Designing an antibody Fv against a Sphingomonas STAS/SEC14 protein

The starting design is an antibody Fv that the modelling cannot place reliably on its target, a STAS/SEC14 domain-containing protein from an unclassified Sphingomonas. All structures and changes in binding here come from computation, with nothing measured.

The target, possibly one domain of the full protein: MNGTFDIVVDADRDLVVMRLAGFFDADTLGRFLAARAVAARQLRCGPNRHLSLTDISAISIQAQDMVAAFGAVLADPSFRSRRLAFVVATSLARVQLRRALGRRIDHDVAFFTDHAAAMRWLLTADARQVAA

The starting design: VH: EVKLHQSGAELVNPGASVKISCKAPGYTFTFPRAEWVKQRPGHGLEWIGEIDLEYGETNYNEKFKDKATFTADTSSNTAYMQLSSLTSDDSAVYYCAKGKFGYWGQGTTVTVSS VL: DIELTQSPSSMYASLGERVTITCKASQDIKEAVNWFQQKPGKSPKTLIYHSDRLEDGVPSRFSGSGSGQDYSLIISSLEFEDMGIYYCLQNYKYPYTFGGGTKLELK

Backbone model:
């Protein structure tokens, strides 16, 4: 029941796809963050201009200190994506994740149960991206 | 050495339409997005827009939204741009690019006869 | 739209000379700058992406730099084959826009 993760970069789409599953401990979280930093170097866009798809549909209930640690990761501006789509197994996970994201939630974060729907949302032009 | 192949030169009448193709080589690695660029003497380079060949999502430069229509055939890795209601202002060389502008087609010259 | 102003619009330079071409954006574009070379009758060829990343197969005499609104393409030692027109492009925000070009000619 050990935590696992997978990170794939689609540089052509400025996209990072992350899958997290199982039960995370501090060591697994540390390895995930190191791997994400390495993967991010494959991006061909500027800082914070990437898209993120994070699939947590297979994630287990985490210990409270690990929930807090994930919250801190999501709050870190150094890897904040331009848009963030979550793929979740249930609507309850959506509510819990929305709480963890706090006041960051607006038009740049969305929740899905279907990978293709998440991708279509990420790839749709955002009218607010039009240059002033 | 990815080289994109565009369809040949077009000589067309005012008011007509033309459809330009852009095909990536037949290797298994693909670039899911294609960019379209217009070049006219004295006007430099202008970005027309882009299409994601896998999902069909498009982003148009507002200047060209009533002029250009993008489509794609994912199975043949081919992007298409149709230019409609042609006028002399549409006479130009049109390029496709893929891989975030890393790979360019050879260009397609469109000449609208007067 | 984000405007890119290239300078100079044209220039003459000697073989072996260091050449600098600049691209100034109307707002911060976060290093989302690409540089292209276009020779007469040819399609553009990518030299630099993400401000300072050299594209594969491009000679090491080419380099890029800059941040914020100010970016440069540098040719450390001009060669005969480097004649042509150079363009910058921003792909930070839609619509993507090109600079006006810099024509580089040998003396």
């Amino acid at each position: 029941m050990n935590g696992t993760f997978d990170i794939v970069v689609d540089a052509d789409r400025d996209l990072v796809v992350m899958r997290l599953a199982g039960f995370f401990d501090a060591d697994t979280l540390g390895r995930f963050l190191a791997a994400r930093a390495v993967a991010a170097r494959q991006l061909r866009c500027g800082p914070n201009r990437h898209l993120s798809l994070t699939d947590i549909s297979a994630i287990s209930i985490q210990a409270q200190d690990m929930v807090a640690a994930f919250g801190a990761v999501l709050a870190d501006p150094s890897f904040r994506s331009r848009r963030l789509a979550f793929v979740v197994a249930t609507s309850l996970a959506r509510v819990q994740l929305r709480r963890a994201l706090g006041r960051r939630i607006d038009h740049d974060v969305a929740f899905f149960t279907d990978h293709a729907a998440a991708m279509r949302w990420l790839l749709t032009a955002d009218a607010r991206q039009v240059a002033a | 050495e990815v080289k994109l192949h565009q369809s040949g030169a077009e000589l067309v009448n005012p008011g007509a339409s033309v459809k330009i193709s852009c095909k990536a080589p037949g290797y298994t690695f693909t670039f899911p997005r294609a960019e379209w660029v217009k070049q006219r003497p004295g006007h430099g380079l202008e970005w027309i827009g882009e299409i994601d060949l896998e999902y069909g999502e498009t982003n148009y430069n507002e200047k060209f939204k009533d002029k250009a229509t993008f489509t794609a055939d994912t199975s043949s890795n081919t992007a298409y741009m149709q230019l409609s209601s042609l006028t002399s202002d549409d006479s130009a060389v049109y390029y496709c690019a893929k891989g975030k502008f890393g790979y360019w087609g050879q260009g397609t010259t469109v000449t609208v006869s007067s | 739209d984000i405007e890119l102003t290239q300078s100079p619009s044209s220039m003459y330079a000697s073989l072996g000379e260091r050449v600098t071409i600049t691209c100034k954006a109307s707002q911060d574009i976060k290093e989302a700058v690409n540089w292209f070379q276009q020779k007469p009758g040819k399609s553009p060829k990518t030299l630099i992406y993400h401000s300072d990343r050299l594209e594969d197969g491009v000679p090491s005499r080419f380099s890029g730099s800059g941040s914020g609104q100010d970016y440069s393409l540098i040719i450390s030692s001009l060669e005969f084959e480097d004649m042509g027109i150079y363009y910058c492009l921003q792909n930070y925000k839609y619509p993507y826009t090109f600079g006006g070009g810099t024509k580089l000619e040998l003396k």

Numbering runs sequentially along each chain. Binder residues are marked VH or VL, and unmarked residues belong to the target.

Step 1, VH D52T in CDR-H2, is expected to hurt. It trades a negative charge for a small neutral side chain, but neither version settles on the target, so no particular contact can be blamed.

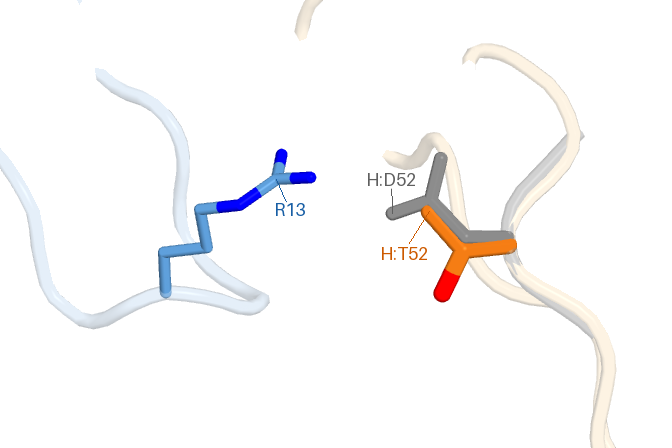
VH D52T near target R13, with the old binder laid onto the new pose; in close-ups the old side chain is gray, the new one orange and target residues blue. These views use one predicted model apiece and draw its polar contacts as dashes; a bond that most other predictions lack is treated as absent in the text.

In step 2, VH Y55R in the same loop scores below the starting design. An aromatic ring gives way to a flexible, positive side chain, and the placement stays uncertain.

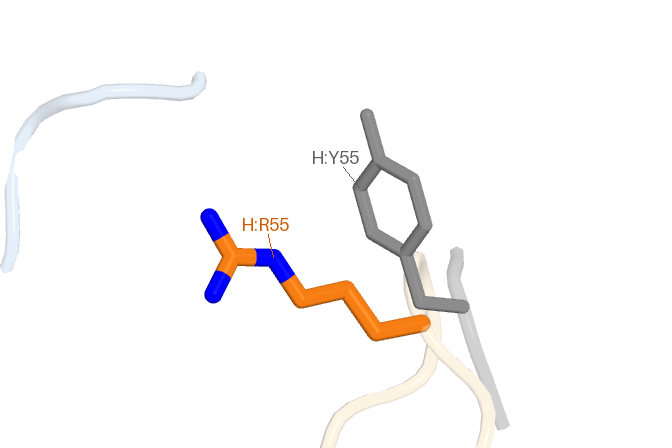
VH Y55R, with the old binder laid onto the new pose and no target residue close enough to draw.

Step 3 tries VH Y55M, which is also predicted to bind worse. Methionine is uncharged, so arginine's charge cannot account for both results. The tyrosine itself may matter, though there is no dependable structure to show why.

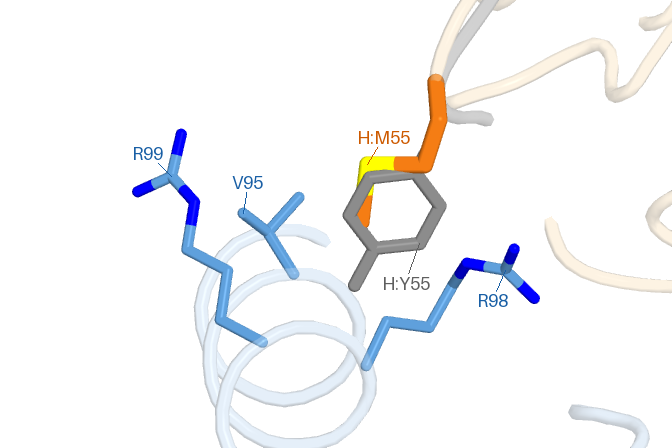
VH Y55M near target V95, R98 and R99, with the old binder laid onto the new pose.

Step 4 pairs VH E54I with VH Y55N and is predicted to be damaging. The loop loses an acid and its ring together, and their effects cannot be separated. The Fv still has no settled position.

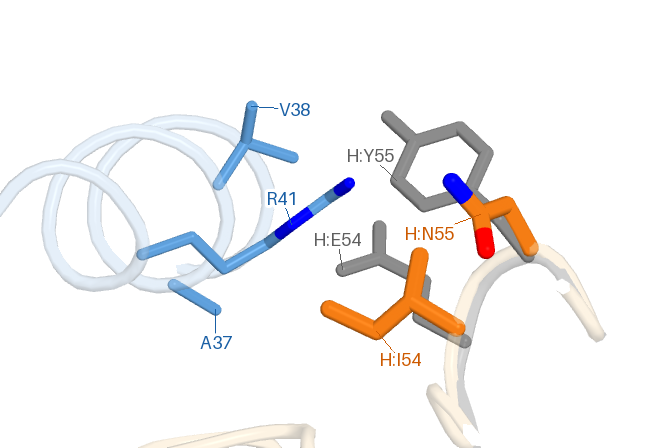
VH E54I and Y55N near target A37, V38 and R41, with the old binder laid onto the new pose.

The framework replacement VL Y49L, step 5, is expected to hurt. Leucine is hydrophobic but lacks tyrosine's flat face and hydroxyl. With both placements uncertain, contacts offer no explanation, and the starting design remains the running best.

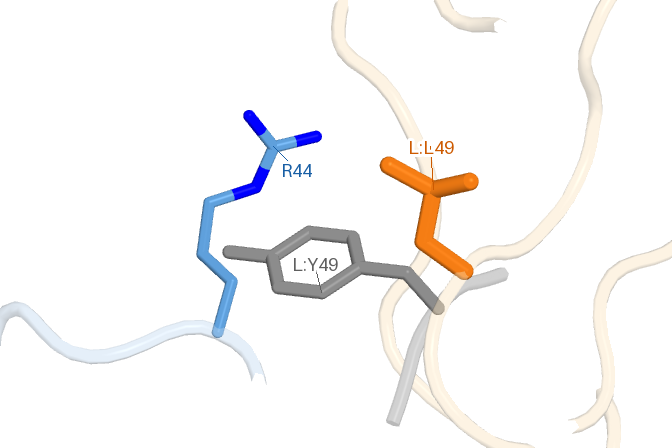
VL Y49L beside target R44.

With VL A32E in CDR-L1, step 6 is predicted to bind far better and becomes the running best. The alanine version has no dependable placement, whereas the glutamate lies against a target loop, touching C45, hydrogen bonding to the backbone of G46 and forming a salt bridge with R49. Its length and charge probably let it anchor the Fv there, which alanine's methyl group cannot do.

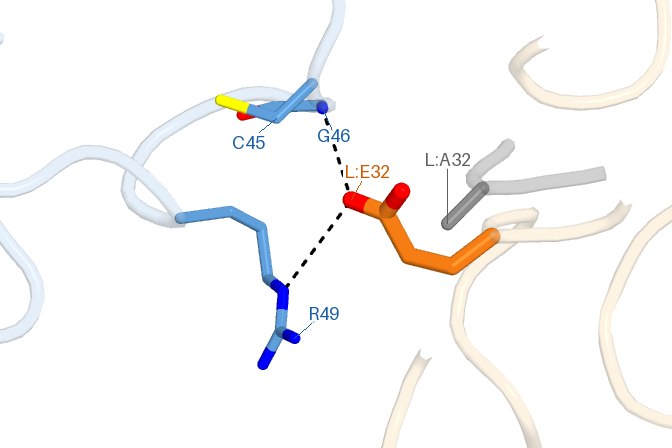
VL A32E with target C45, G46 and R49.

Step 7, VH E57Y in CDR-H2, scores far below the running best. The glutamate rests against L123 and hydrogen bonds to T124, where a target helix ends. With tyrosine, the Fv no longer has a reliable position, perhaps because the ring is too bulky for this spot.

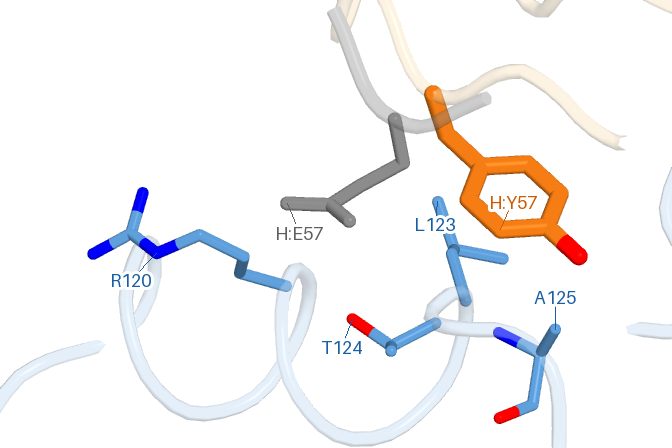
VH E57Y with target R120, L123, T124 and A125.

Step 8 combines VH F31M in CDR-H1 with VH E57D and is predicted to bind far worse. Beforehand, the phenylalanine only grazes D12 while the glutamate engages L123 and T124; afterwards, the placement is uncertain. Aspartate keeps the charge but may offer L123 too little nonpolar surface, although the methionine could also be responsible.

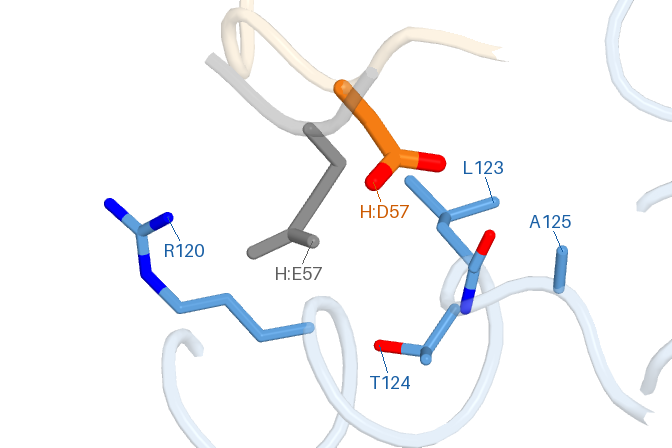
VH E57D with target R120, L123, T124 and A125.

In step 9, VH F31I together with VH G102R in CDR-H3 is predicted to be advantageous, and both carry forward. Isoleucine just brushes D12, as phenylalanine does. Glycine has no consistent contact, but the arginine forms a salt bridge with D12 and lies against R44, despite their shared positive charge. Meanwhile, VH P32 loses contact with D12, and VH R33 loses its backbone hydrogen bond to D12 and its contact with R13. The new salt bridge is a plausible source of the gain, but neither replacement is tested alone.

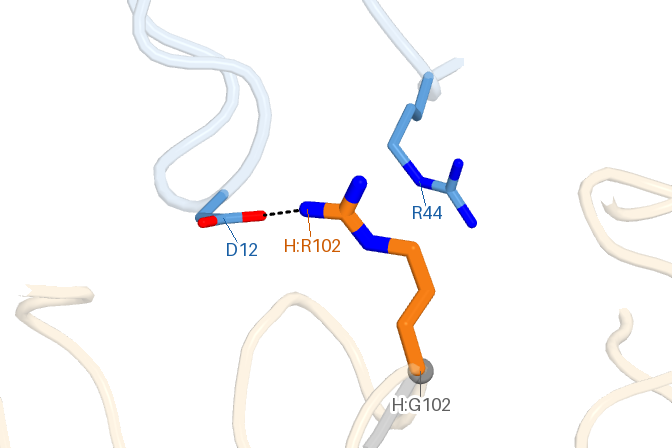
VH G102R with target D12 and R44.

Step 10, VH E57V, is expected to help and joins the running best. Valine gives up the hydrogen bond to T124 but nestles against R120, L123 and T124. Nearby, VH N59 gains hydrogen bonds to the backbone of L123 and A125, and VH I31 sits more firmly on D12. Taken with the tyrosine and aspartate results, this suggests that a compact nonpolar fit matters more here than negative charge.

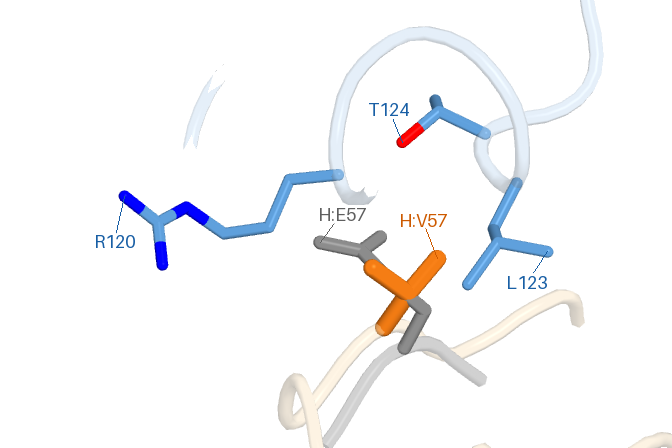
VH E57V with target R120, L123 and T124.

Step 11 makes VL K30R in CDR-L1 and VL K93A in CDR-L3, and scores about level with the running best. The arginine adds a hydrogen bond to the backbone of P47, where lysine has no lasting contact. The alanine gives up lysine's packing against Q129, V130 and A131 in the target's tail. VL I2 also leaves A131, and VL Y94 loses its packing and backbone hydrogen bond with Q129. Gains and losses may cancel, or both may be small. Neither replacement is kept.

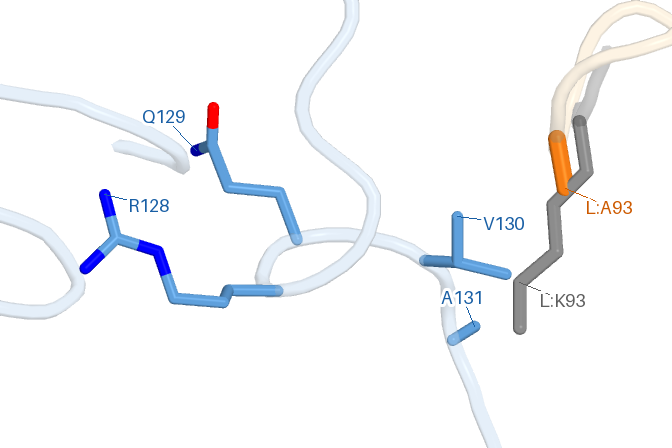
VL K93A with target R128, Q129, V130 and A131.

VH P32W in CDR-H1 plus VL K93Q, step 12, is predicted to be damaging. Proline rests on R13, while the much larger tryptophan finds no steady partner. Glutamine retains only V130 of lysine's tail contacts. VH I31 slips from D12, VL I2 from A131, and VL Y94 loses its backbone bond with Q129, although VH N59 gains packing on A125 and VH K100 on D14. Similar tail losses are tolerated in step 11, which casts suspicion on the tryptophan without isolating it.

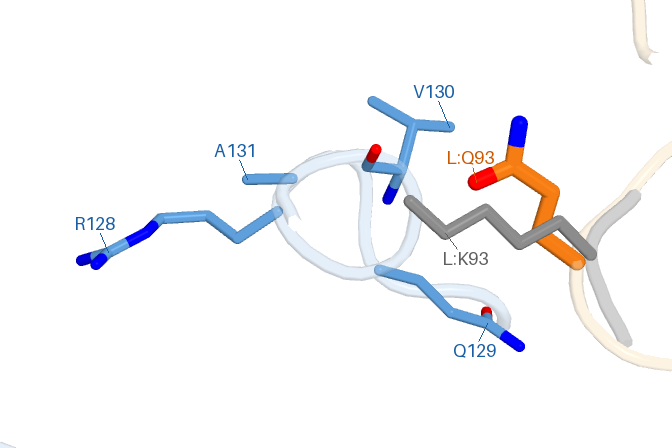
VL K93Q with target R128, Q129, V130 and A131.

Step 13, VH K100R in CDR-H3, is predicted to be tolerated with no real gain, so the lysine stays. Both side chains lie against D12 and form a salt bridge with D14, though arginine loses the contact with R44. Either positive group seems able to serve D14.

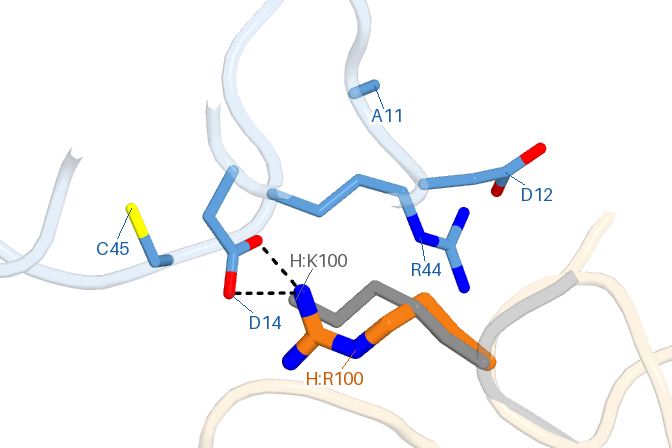
VH K100R with target A11, D12, D14, R44 and C45.

For step 14, VH I31V is expected to make little difference and is not adopted. One carbon shorter, valine only skims D12 where isoleucine sits against it, and VL H50 loses contact with G46. These contacts apparently contribute little.

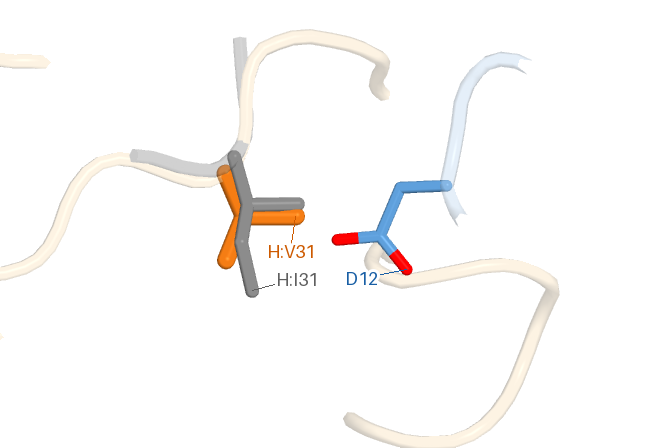
VH I31V beside target D12.

Step 15, VH G99D in CDR-H3, scores below the running best. Glycine hardly reaches D12, while aspartate presses against it and makes a backbone hydrogen bond to it. VH K100 also gains a backbone bond to D12 and packing on D14. However, two negative charges now sit close together, VH R102 loses its salt bridge with D12, and VH I31 loses its packing there. The repulsion and the lost bridge probably outweigh the added contacts.

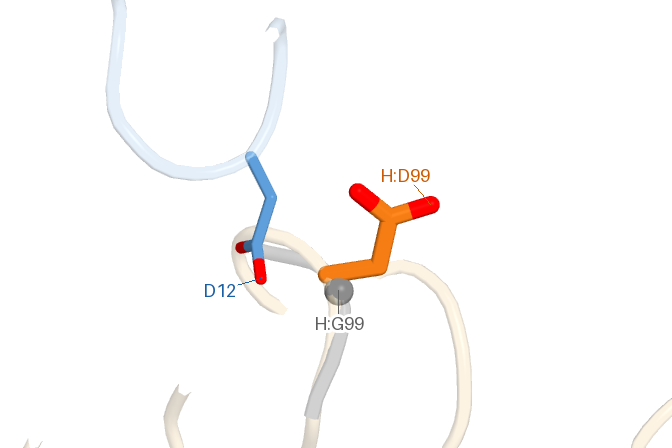
VH G99D beside target D12.

The overall best is the design from step 10, carrying VL A32E, VH F31I, VH G102R and VH E57V. It is predicted to bind far better than the start, with a confidently modelled interface.

Its sequence: VH: EVKLHQSGAELVNPGASVKISCKAPGYTFTIPRAEWVKQRPGHGLEWIGEIDLEYGVTNYNEKFKDKATFTADTSSNTAYMQLSSLTSDDSAVYYCAKGKFRYWGQGTTVTVSS VL: DIELTQSPSSMYASLGERVTITCKASQDIKEEVNWFQQKPGKSPKTLIYHSDRLEDGVPSRFSGSGSGQDYSLIISSLEFEDMGIYYCLQNYKYPYTFGGGTKLELK

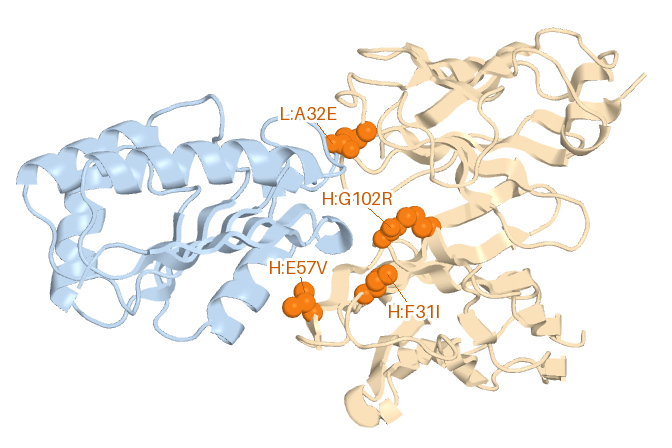
The whole final complex, with the target pale blue, the binder pale orange and side chains that differ from the start as orange spheres.

For this target, the predictions favor matching its charges patch by patch. The clearest preference is glutamate at VL 32, reaching R49 and the G46 backbone. Along the same loop, VL E55 pairs with R44 and VL Y49 lies against it. The acidic D12 and D14 suit positive side chains: arginine at VH 102, tested only alongside another replacement, and lysine or arginine at VH 100. Between those acids, R13 pairs with VH D52 and VH E54.

The helical face of A116, M119, R120 and L123 suits nonpolar packing, with tyrosine at VH 55, compact valine at VH 57, and VH N59 bonding to the backbone at the helix end. VL K93 and VL Y94 hold the tail, though that grip appears less critical, and VH 31 accepts isoleucine or valine.

The predictions argue against an acid at VH 99 beside D12, a large ring at VH 57 and, less certainly, tryptophan at VH 32. They also favor keeping VH D52, VH Y55 and VL Y49, although those positions are tested only while the placement is still uncertain.